A binder at this site has to pair with charged and polar side chains while covering the small hydrophobic ones between them, on a surface made mostly of helices. The target is the replicative helicase inhibitor G39P N-terminal domain-containing protein, and the starting design is a 65-residue minibinder.

Target sequence: MNKVETAEILSVLKAAYPQFYSNIGSAEANKIVNLWAEMFEDESLRDVALAVKSMLASRTNTFPPNIGEVKAQLVKMRTPNEMTAQEAWNLVAKAIRNGVYGSQEEFQKLPKNVQRLVGSPQQIREWALMEADTVSSVIASNFQRSYNVRQQSDKEYAALPSSVKQMVTGLADRLAMGDGT

Starting binder: SMADETLATADSLDTLADEREADGLVTPDQANEARALITKLRANKNSPEATVDKIIGIIIHILFA

Computed backbone of the complex, before any changes:
Amino acid sequence: MNKVETAEILSVLKAAYPQFYSNIGSAEANKIVNLWAEMFEDESLRDVALAVKSMLASRTNTFPPNIGEVKAQLVKMRTPNEMTAQEAWNLVAKAIRNGVYGSQEEFQKLPKNVQRLVGSPQQIREWALMEADTVSSVIASNFQRSYNVRQQSDKEYAALPSSVKQMVTGLADRLAMGDGT
Amino acid sequence: SMADETLATADSLDTLADEREADGLVTPDQANEARALITKLRANKNSPEATVDKIIGIIIHILFA
């Protein structure tokens, strides 16, 4: 959103939470608008307005939603049927049942986010050749932990504006060069 | 350029002032105060970013007060 579009969103929040916003001077209001415009630079007015209005419809908290809450609502609206770690493992476990000779076909059936954690069709075959108790205990537990960590990391990174992602990438590159690792 | 972005912002603020006055969300006096500042904003298109940002902030505060 640009600065004017961002001010329109904050005017909606002011209308919903007038006591919270009632004594904000021009300079402080301008800083708030600039911060929200930066944090939502990659977002459309339409999407942010839908997120805010959806929150206002169900929110019981007397405080207005903050930047992080609006970001989380945008993610929630874009992933209405997100799989649990157990549901994701159930797909992999099904693929393993035909994994000795069907690993390529079974891997291709998996969702992209599951494929990324499995890594390759070869991994499906390796698990299909392992003892069933080891797969259902150790492999399942490790997969589900990795699924949850990856999903949380992806959500946190996706919430960053492009300008901030650029600075984070630049810092990582400088640290990698400075460490010599 | 920054000057082109400032002029585009001024155009958006003119539209906003007209819409909010028509909807009764600002008084005619508030809308005219905002329009005078939008004229000042256009005259300052080549000014430092901090000066331009301050003018924009005052206009927004009037229109959403």
């Amino acid at each position: 959103m640009n600065k004017v579009e961002t001010a329109e969103i904050l005017s909606v929040l002011k209308a919903a939470y007038p006591q919270f916003y009632s004594n904000i001077g021009s300079a402080e209001a301008n800083k708030i608008v600039n911060l929200w415009a930066e944090m939502f630079e990659d977002e459309s007015l339409r999407d942010v307005a839908l997120a805010v209005k959806s929150m206002l419809a169900s929110r019981t908290n007397t405080f207005p939603p903050n930047i992080g809450e609006v970001k989380a609502q945008l993610v929630k609206m874009r992933t209405p049927n997100e799989m649990t770690a157990q549901e994701a493992w159930n797909l992999v476990a099904k693929a393993i049942r035909n994994g000795v000779y069907g690993s390529q076909e079974e891997f291709q059936k998996l969702p992209k986010n599951v494929q990324r954690l499995v890594g390759s069709p070869q991994q499906i075959r390796e698990w299909a050749l392992m003892e069933a108790d080891t797969v259902s205990s150790v492999i399942a537990s490790n997969f589900q932990r990795s699924y949850n960590v990856r999903q949380q990391s992806d959500k946190e990174y996706a919430a960053l504006p492009s300008s901030v992602k650029q600075m984070v990438t630049g810092l990582a590159d400088r640290l990698a060069m400075g460490d010599g690792t | 350029s920054m000057a082109d972005e400032t002029l585009a912002t001024a155009d958006s603020l003119d539209t906003l002032a007209d819409e909010r006055e028509a909807d009764g969300l600002v008084t005619p006096d508030q809308a005219n105060e905002a329009r005078a500042l939008i004229t000042k904003l256009r005259a300052n298109k080549n000014s430092p970013e901090a000066t331009v940002d301050k003018i924009i902030g005052i206009i927004i505060h009037i229109l959403f007060a």

All structures and outcomes here are computed, so each verdict rests on a prediction and none on an assay. Each candidate carries one mutation and is compared with the baseline, the best design up to that point.

## Candidate 1: I56L

In predicted binding, I56L is neither a gain nor a loss. On binder helix 3, leucine rests against target K3 just as isoleucine does, which suggests that either branching pattern suits the lysine's hydrocarbon stem. The baseline keeps I56.

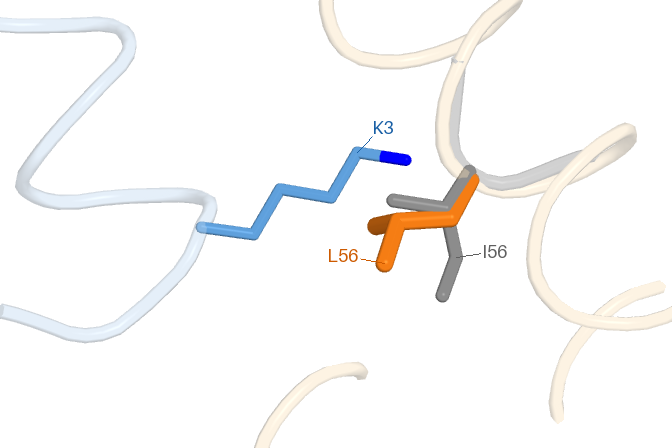
I56L beside target K3, with the old side chain in gray, the new one in orange and target residues in blue. Dashes in these pictures mark polar contacts in a single prediction; the description keeps to bonds found in a majority of the models.

## Candidate 2: D53Y

Against the baseline, D53Y loses heavily on predicted affinity. D53, on binder helix 3, forms a salt bridge with target K3 and hydrogen bonds with target N30 and N34. The tyrosine variant has no reliable bound structure, plausibly because this polar cluster needs a compact, negative partner. D53 stays.

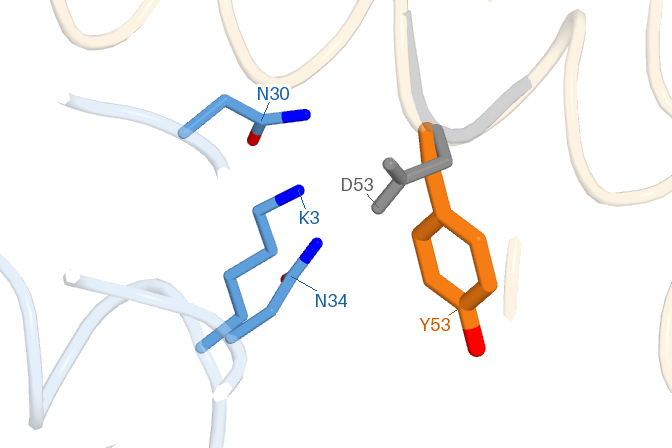
D53Y overlaid on the earlier design's pose, with target K3, N30 and N34.

## Candidate 3: S12Q

For S12Q, the computed result is a gain in binding. S12, on binder helix 1, makes no consistent contact, whereas glutamine hydrogen-bonds to target N2 and lies against target V4. Its extra length seems to span a gap that serine cannot. S12Q enters the baseline.

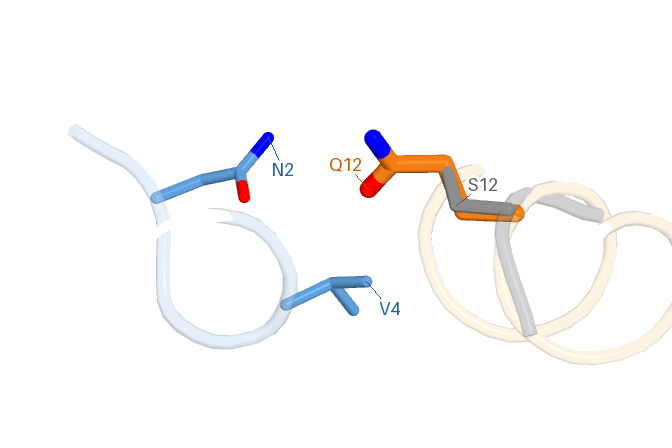
S12Q with target N2 and V4.

## Candidate 4: L13Y

The takeaway for L13Y is that predicted binding deteriorates sharply. L13, on binder helix 1, makes a hydrophobic contact with target V4, and with tyrosine the binder cannot be placed with confidence. A larger, more polar group probably fits poorly against the valine. L13 is retained.

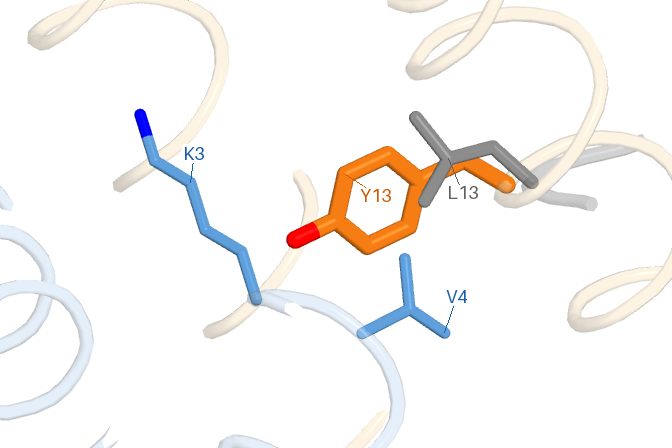
L13Y with target K3 and V4.

## Candidate 5: Q12R

With Q12R, modelled binding goes down. Arginine trades glutamine's contacts with target N2 and V4 for a salt bridge to target E8. From this position, the charge pair apparently does not repay what is given up, so Q12 stays.

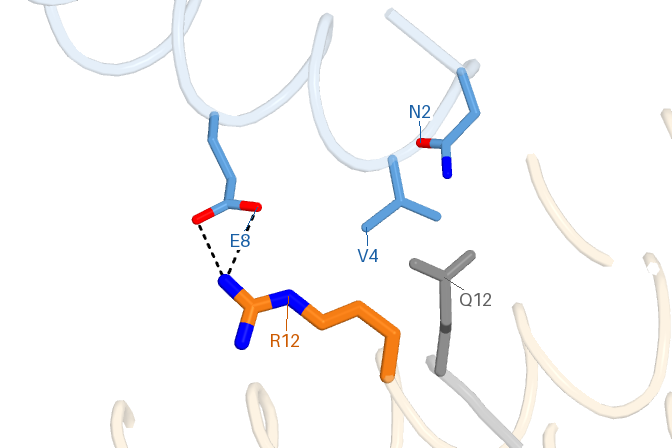
Q12R with target N2, V4 and E8.

## Candidate 6: I56W

In predicted binding, I56W is a large step backward. Isoleucine sits against target K3, while tryptophan leaves the binding mode uncertain. Since leucine is tolerated here, the bulk of the indole is the likely problem. The mutation is dropped.

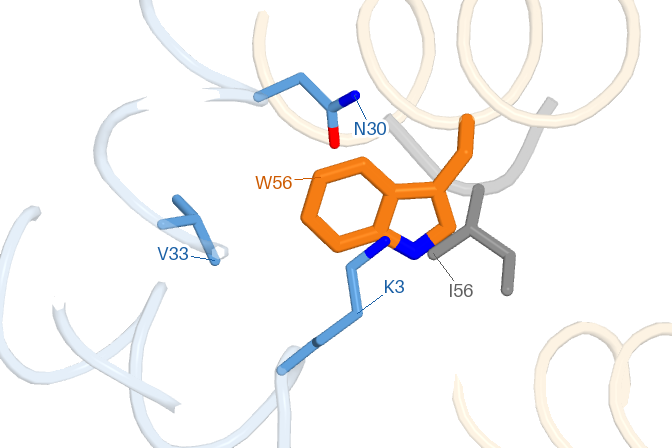
I56W with target K3, N30 and V33.

## Candidate 7: H61I

Against the baseline, H61I loses by a wide margin on computed affinity. H61, on binder helix 3, leans on target S26, and no dependable complex emerges with isoleucine. A branched aliphatic group may be a poor substitute for a flat ring that can hydrogen-bond. H61 remains.

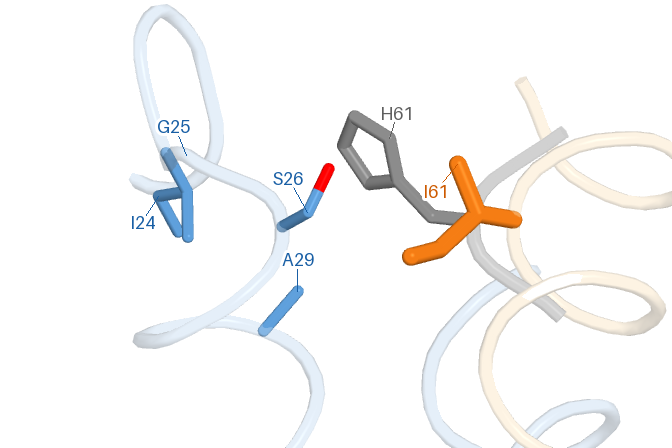
H61I with target I24, G25, S26 and A29.

## Candidate 8: I58R

For I58R, predicted binding is on a par with the baseline. Either side chain at this helix 3 position only grazes target S26. Elsewhere, binder H61 gains contact with target G25, and binder Q12 loses its hydrogen bond to target N2. These shifts may cancel or may simply matter little. I58 is kept.

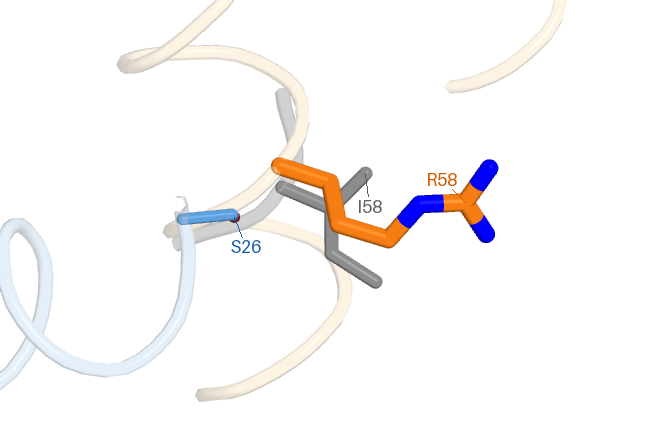
I58R with target S26.

## Candidate 9: G57W

The verdict on G57W is that modelled binding deteriorates severely. G57, on binder helix 3, lies just within reach of target K3, S26 and N30. The tryptophan variant finds no convincing placement, which suggests that the helix runs too close to the target to admit a large ring. G57 stays.

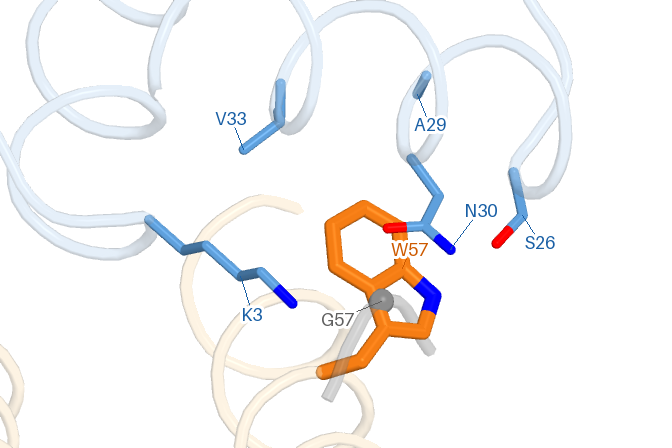
G57W with target K3, S26, A29, N30 and V33.

## Candidate 10: L16K

With L16K, predicted binding goes up. L16, on binder helix 1, only brushes target V4 and E8, while lysine forms a salt bridge with E8. Unlike Q12R, this reaches the glutamate without sacrificing an established contact, which may explain the difference. L16K joins S12Q in the baseline.

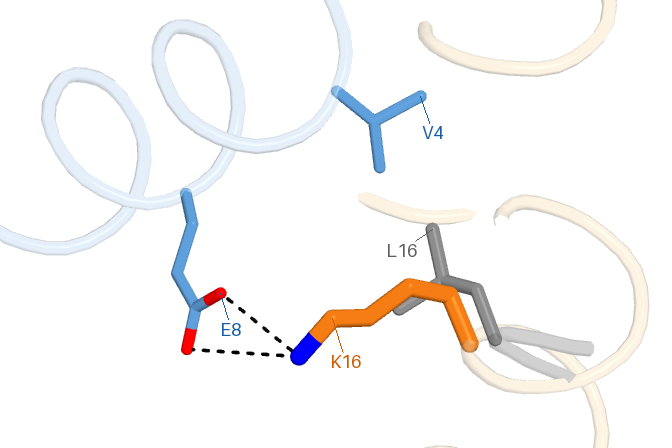
L16K with target V4 and E8.

## Candidate 11: A65F

In computed binding, A65F is an improvement. Alanine, in the loop at the binder's C-terminus, hardly meets target K14. Phenylalanine covers target L10, A29 and V33, and its backbone hydrogen-bonds to K14. Binder I60 also gains contact with V33, and binder H61 gains a hydrogen bond to the backbone of target I24. The benefit may therefore come from better seating of this whole end of the binder. A65F is carried forward.

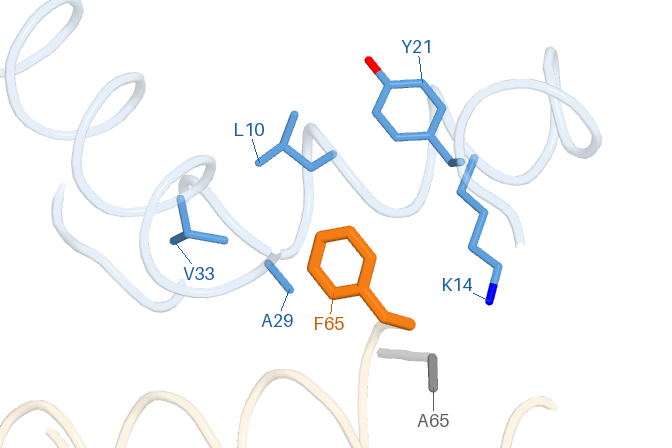
A65F with target L10, K14, Y21, A29 and V33.

## Candidate 12: F64N

Against the baseline, F64N loses badly on predicted affinity. F64, on binder helix 3, spreads across target V4, A7, E8 and S11. With asparagine the complex is no longer well defined, probably because a small polar amide cannot replace that broad nonpolar face. F64 is retained.

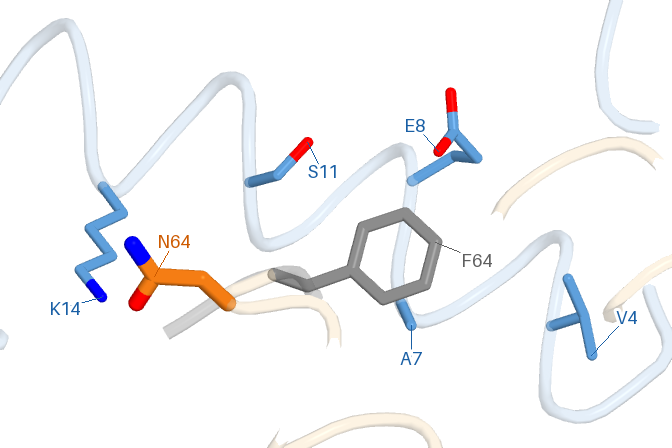
F64N with target V4, A7, E8, S11 and K14.

## Candidate 13: I60L

For I60L, the modelled result is parity in binding. At this helix 3 position, leucine preserves the contacts with target K3 and A7 and exchanges target V33 for V4. One valine for another looks like an even trade, and the baseline keeps I60.

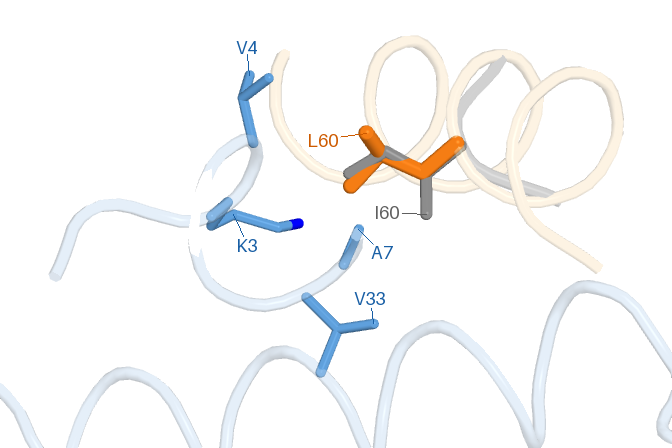
I60L with target K3, V4, A7 and V33.

## Candidate 14: D53W

The takeaway for D53W is that predicted binding deteriorates. Tryptophan lies against target K3 and N34, but the salt bridge and hydrogen bonds of aspartate are gone, and binder I56 loses touch with K3. As with tyrosine, losing the carboxylate is the likely cost, though the contacts do not explain why the larger ring does less harm. D53 stays.

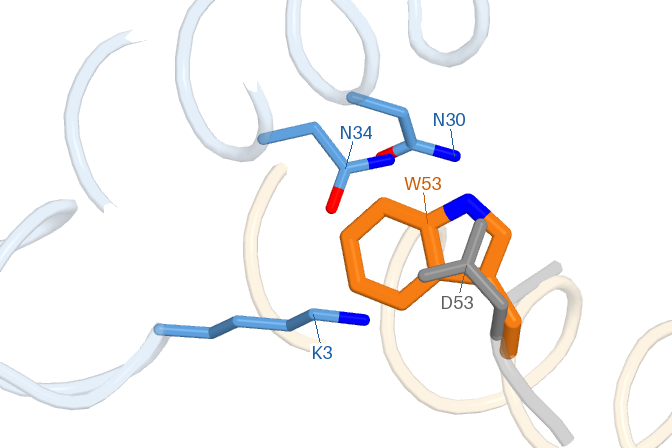
D53W with target K3, N30 and N34.

## Candidate 15: L13R

With L13R, computed binding drops steeply. Leucine's contact with target V4 gives way to an uncertain binding mode. Together with L13Y, this suggests that the position needs a moderately sized nonpolar side chain. The baseline is unchanged.

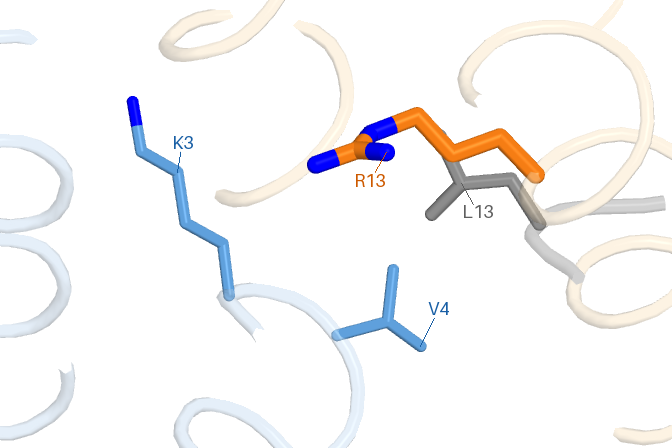
L13R with target K3 and V4.

## Candidate 16: F65M

In predicted binding, F65M is neither better nor worse than the baseline. Methionine keeps the backbone hydrogen bond to target K14 but lacks the ring's contacts with target L10, A29 and V33. That packing is thus unlikely to be the whole reason phenylalanine outranks alanine. F65 is kept.

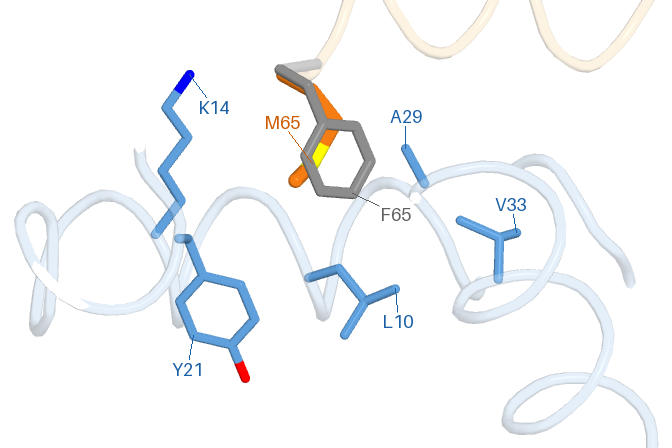
F65M with target L10, K14, Y21, A29 and V33.

## Candidate 17: H61Y

Against the baseline, H61Y ties on predicted affinity. Tyrosine retains the hydrogen bond to the backbone of target I24 and the contacts with target G25 and S26, and it also reaches A29. Set beside H61I, this points to a preference for a flat ring with a hydrogen-bonding group. H61 remains.

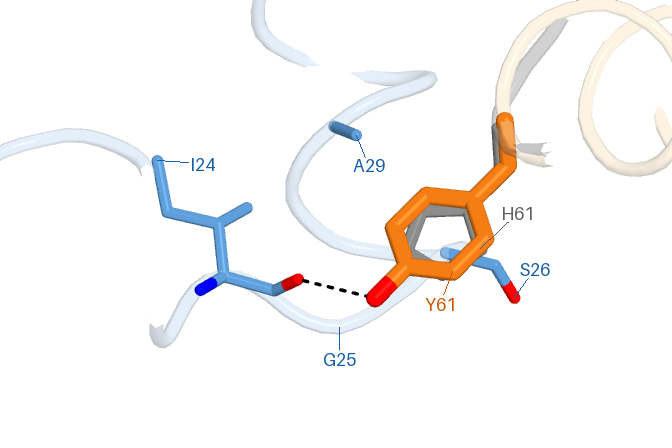
H61Y with target I24, G25, S26 and A29.

## What the target wants

The best design overall carries S12Q, L16K and A65F. It ranks far above the start in predicted binding, and its interface is modelled with confidence.

Final binder: SMADETLATADQLDTKADEREADGLVTPDQANEARALITKLRANKNSPEATVDKIIGIIIHILFF

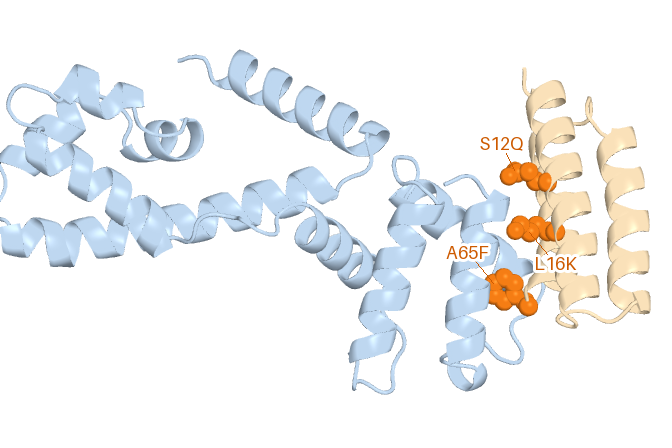
The final complex, with the target in pale blue, the binder in pale orange and the side chains that differ from the start as orange spheres.

On binder helix 3, the predictions favor aspartate at 53 for target K3, N30 and N34, and phenylalanine at 64 for the surface around target A7. Between them, isoleucine or leucine serves at 56 and 60, glycine suits the close approach at 57, and histidine or tyrosine at 61 meets the target loop at I24 and G25. Position 58 appears peripheral and accepts arginine. At 65, phenylalanine and methionine do about equally well, both with a backbone hydrogen bond to target K14.

On binder helix 1, the predictions favor glutamine at 12 for target N2 and V4, leucine at 13 against V4, and lysine at 16 opposite target E8. They argue against reaching for E8 with arginine at 12, and against tyrosine or arginine at 13. Across the rest of the binder, they disfavor bulky aromatics at 53, 56 and 57, an aliphatic replacement for the ring at 61, and a small polar side chain at 64.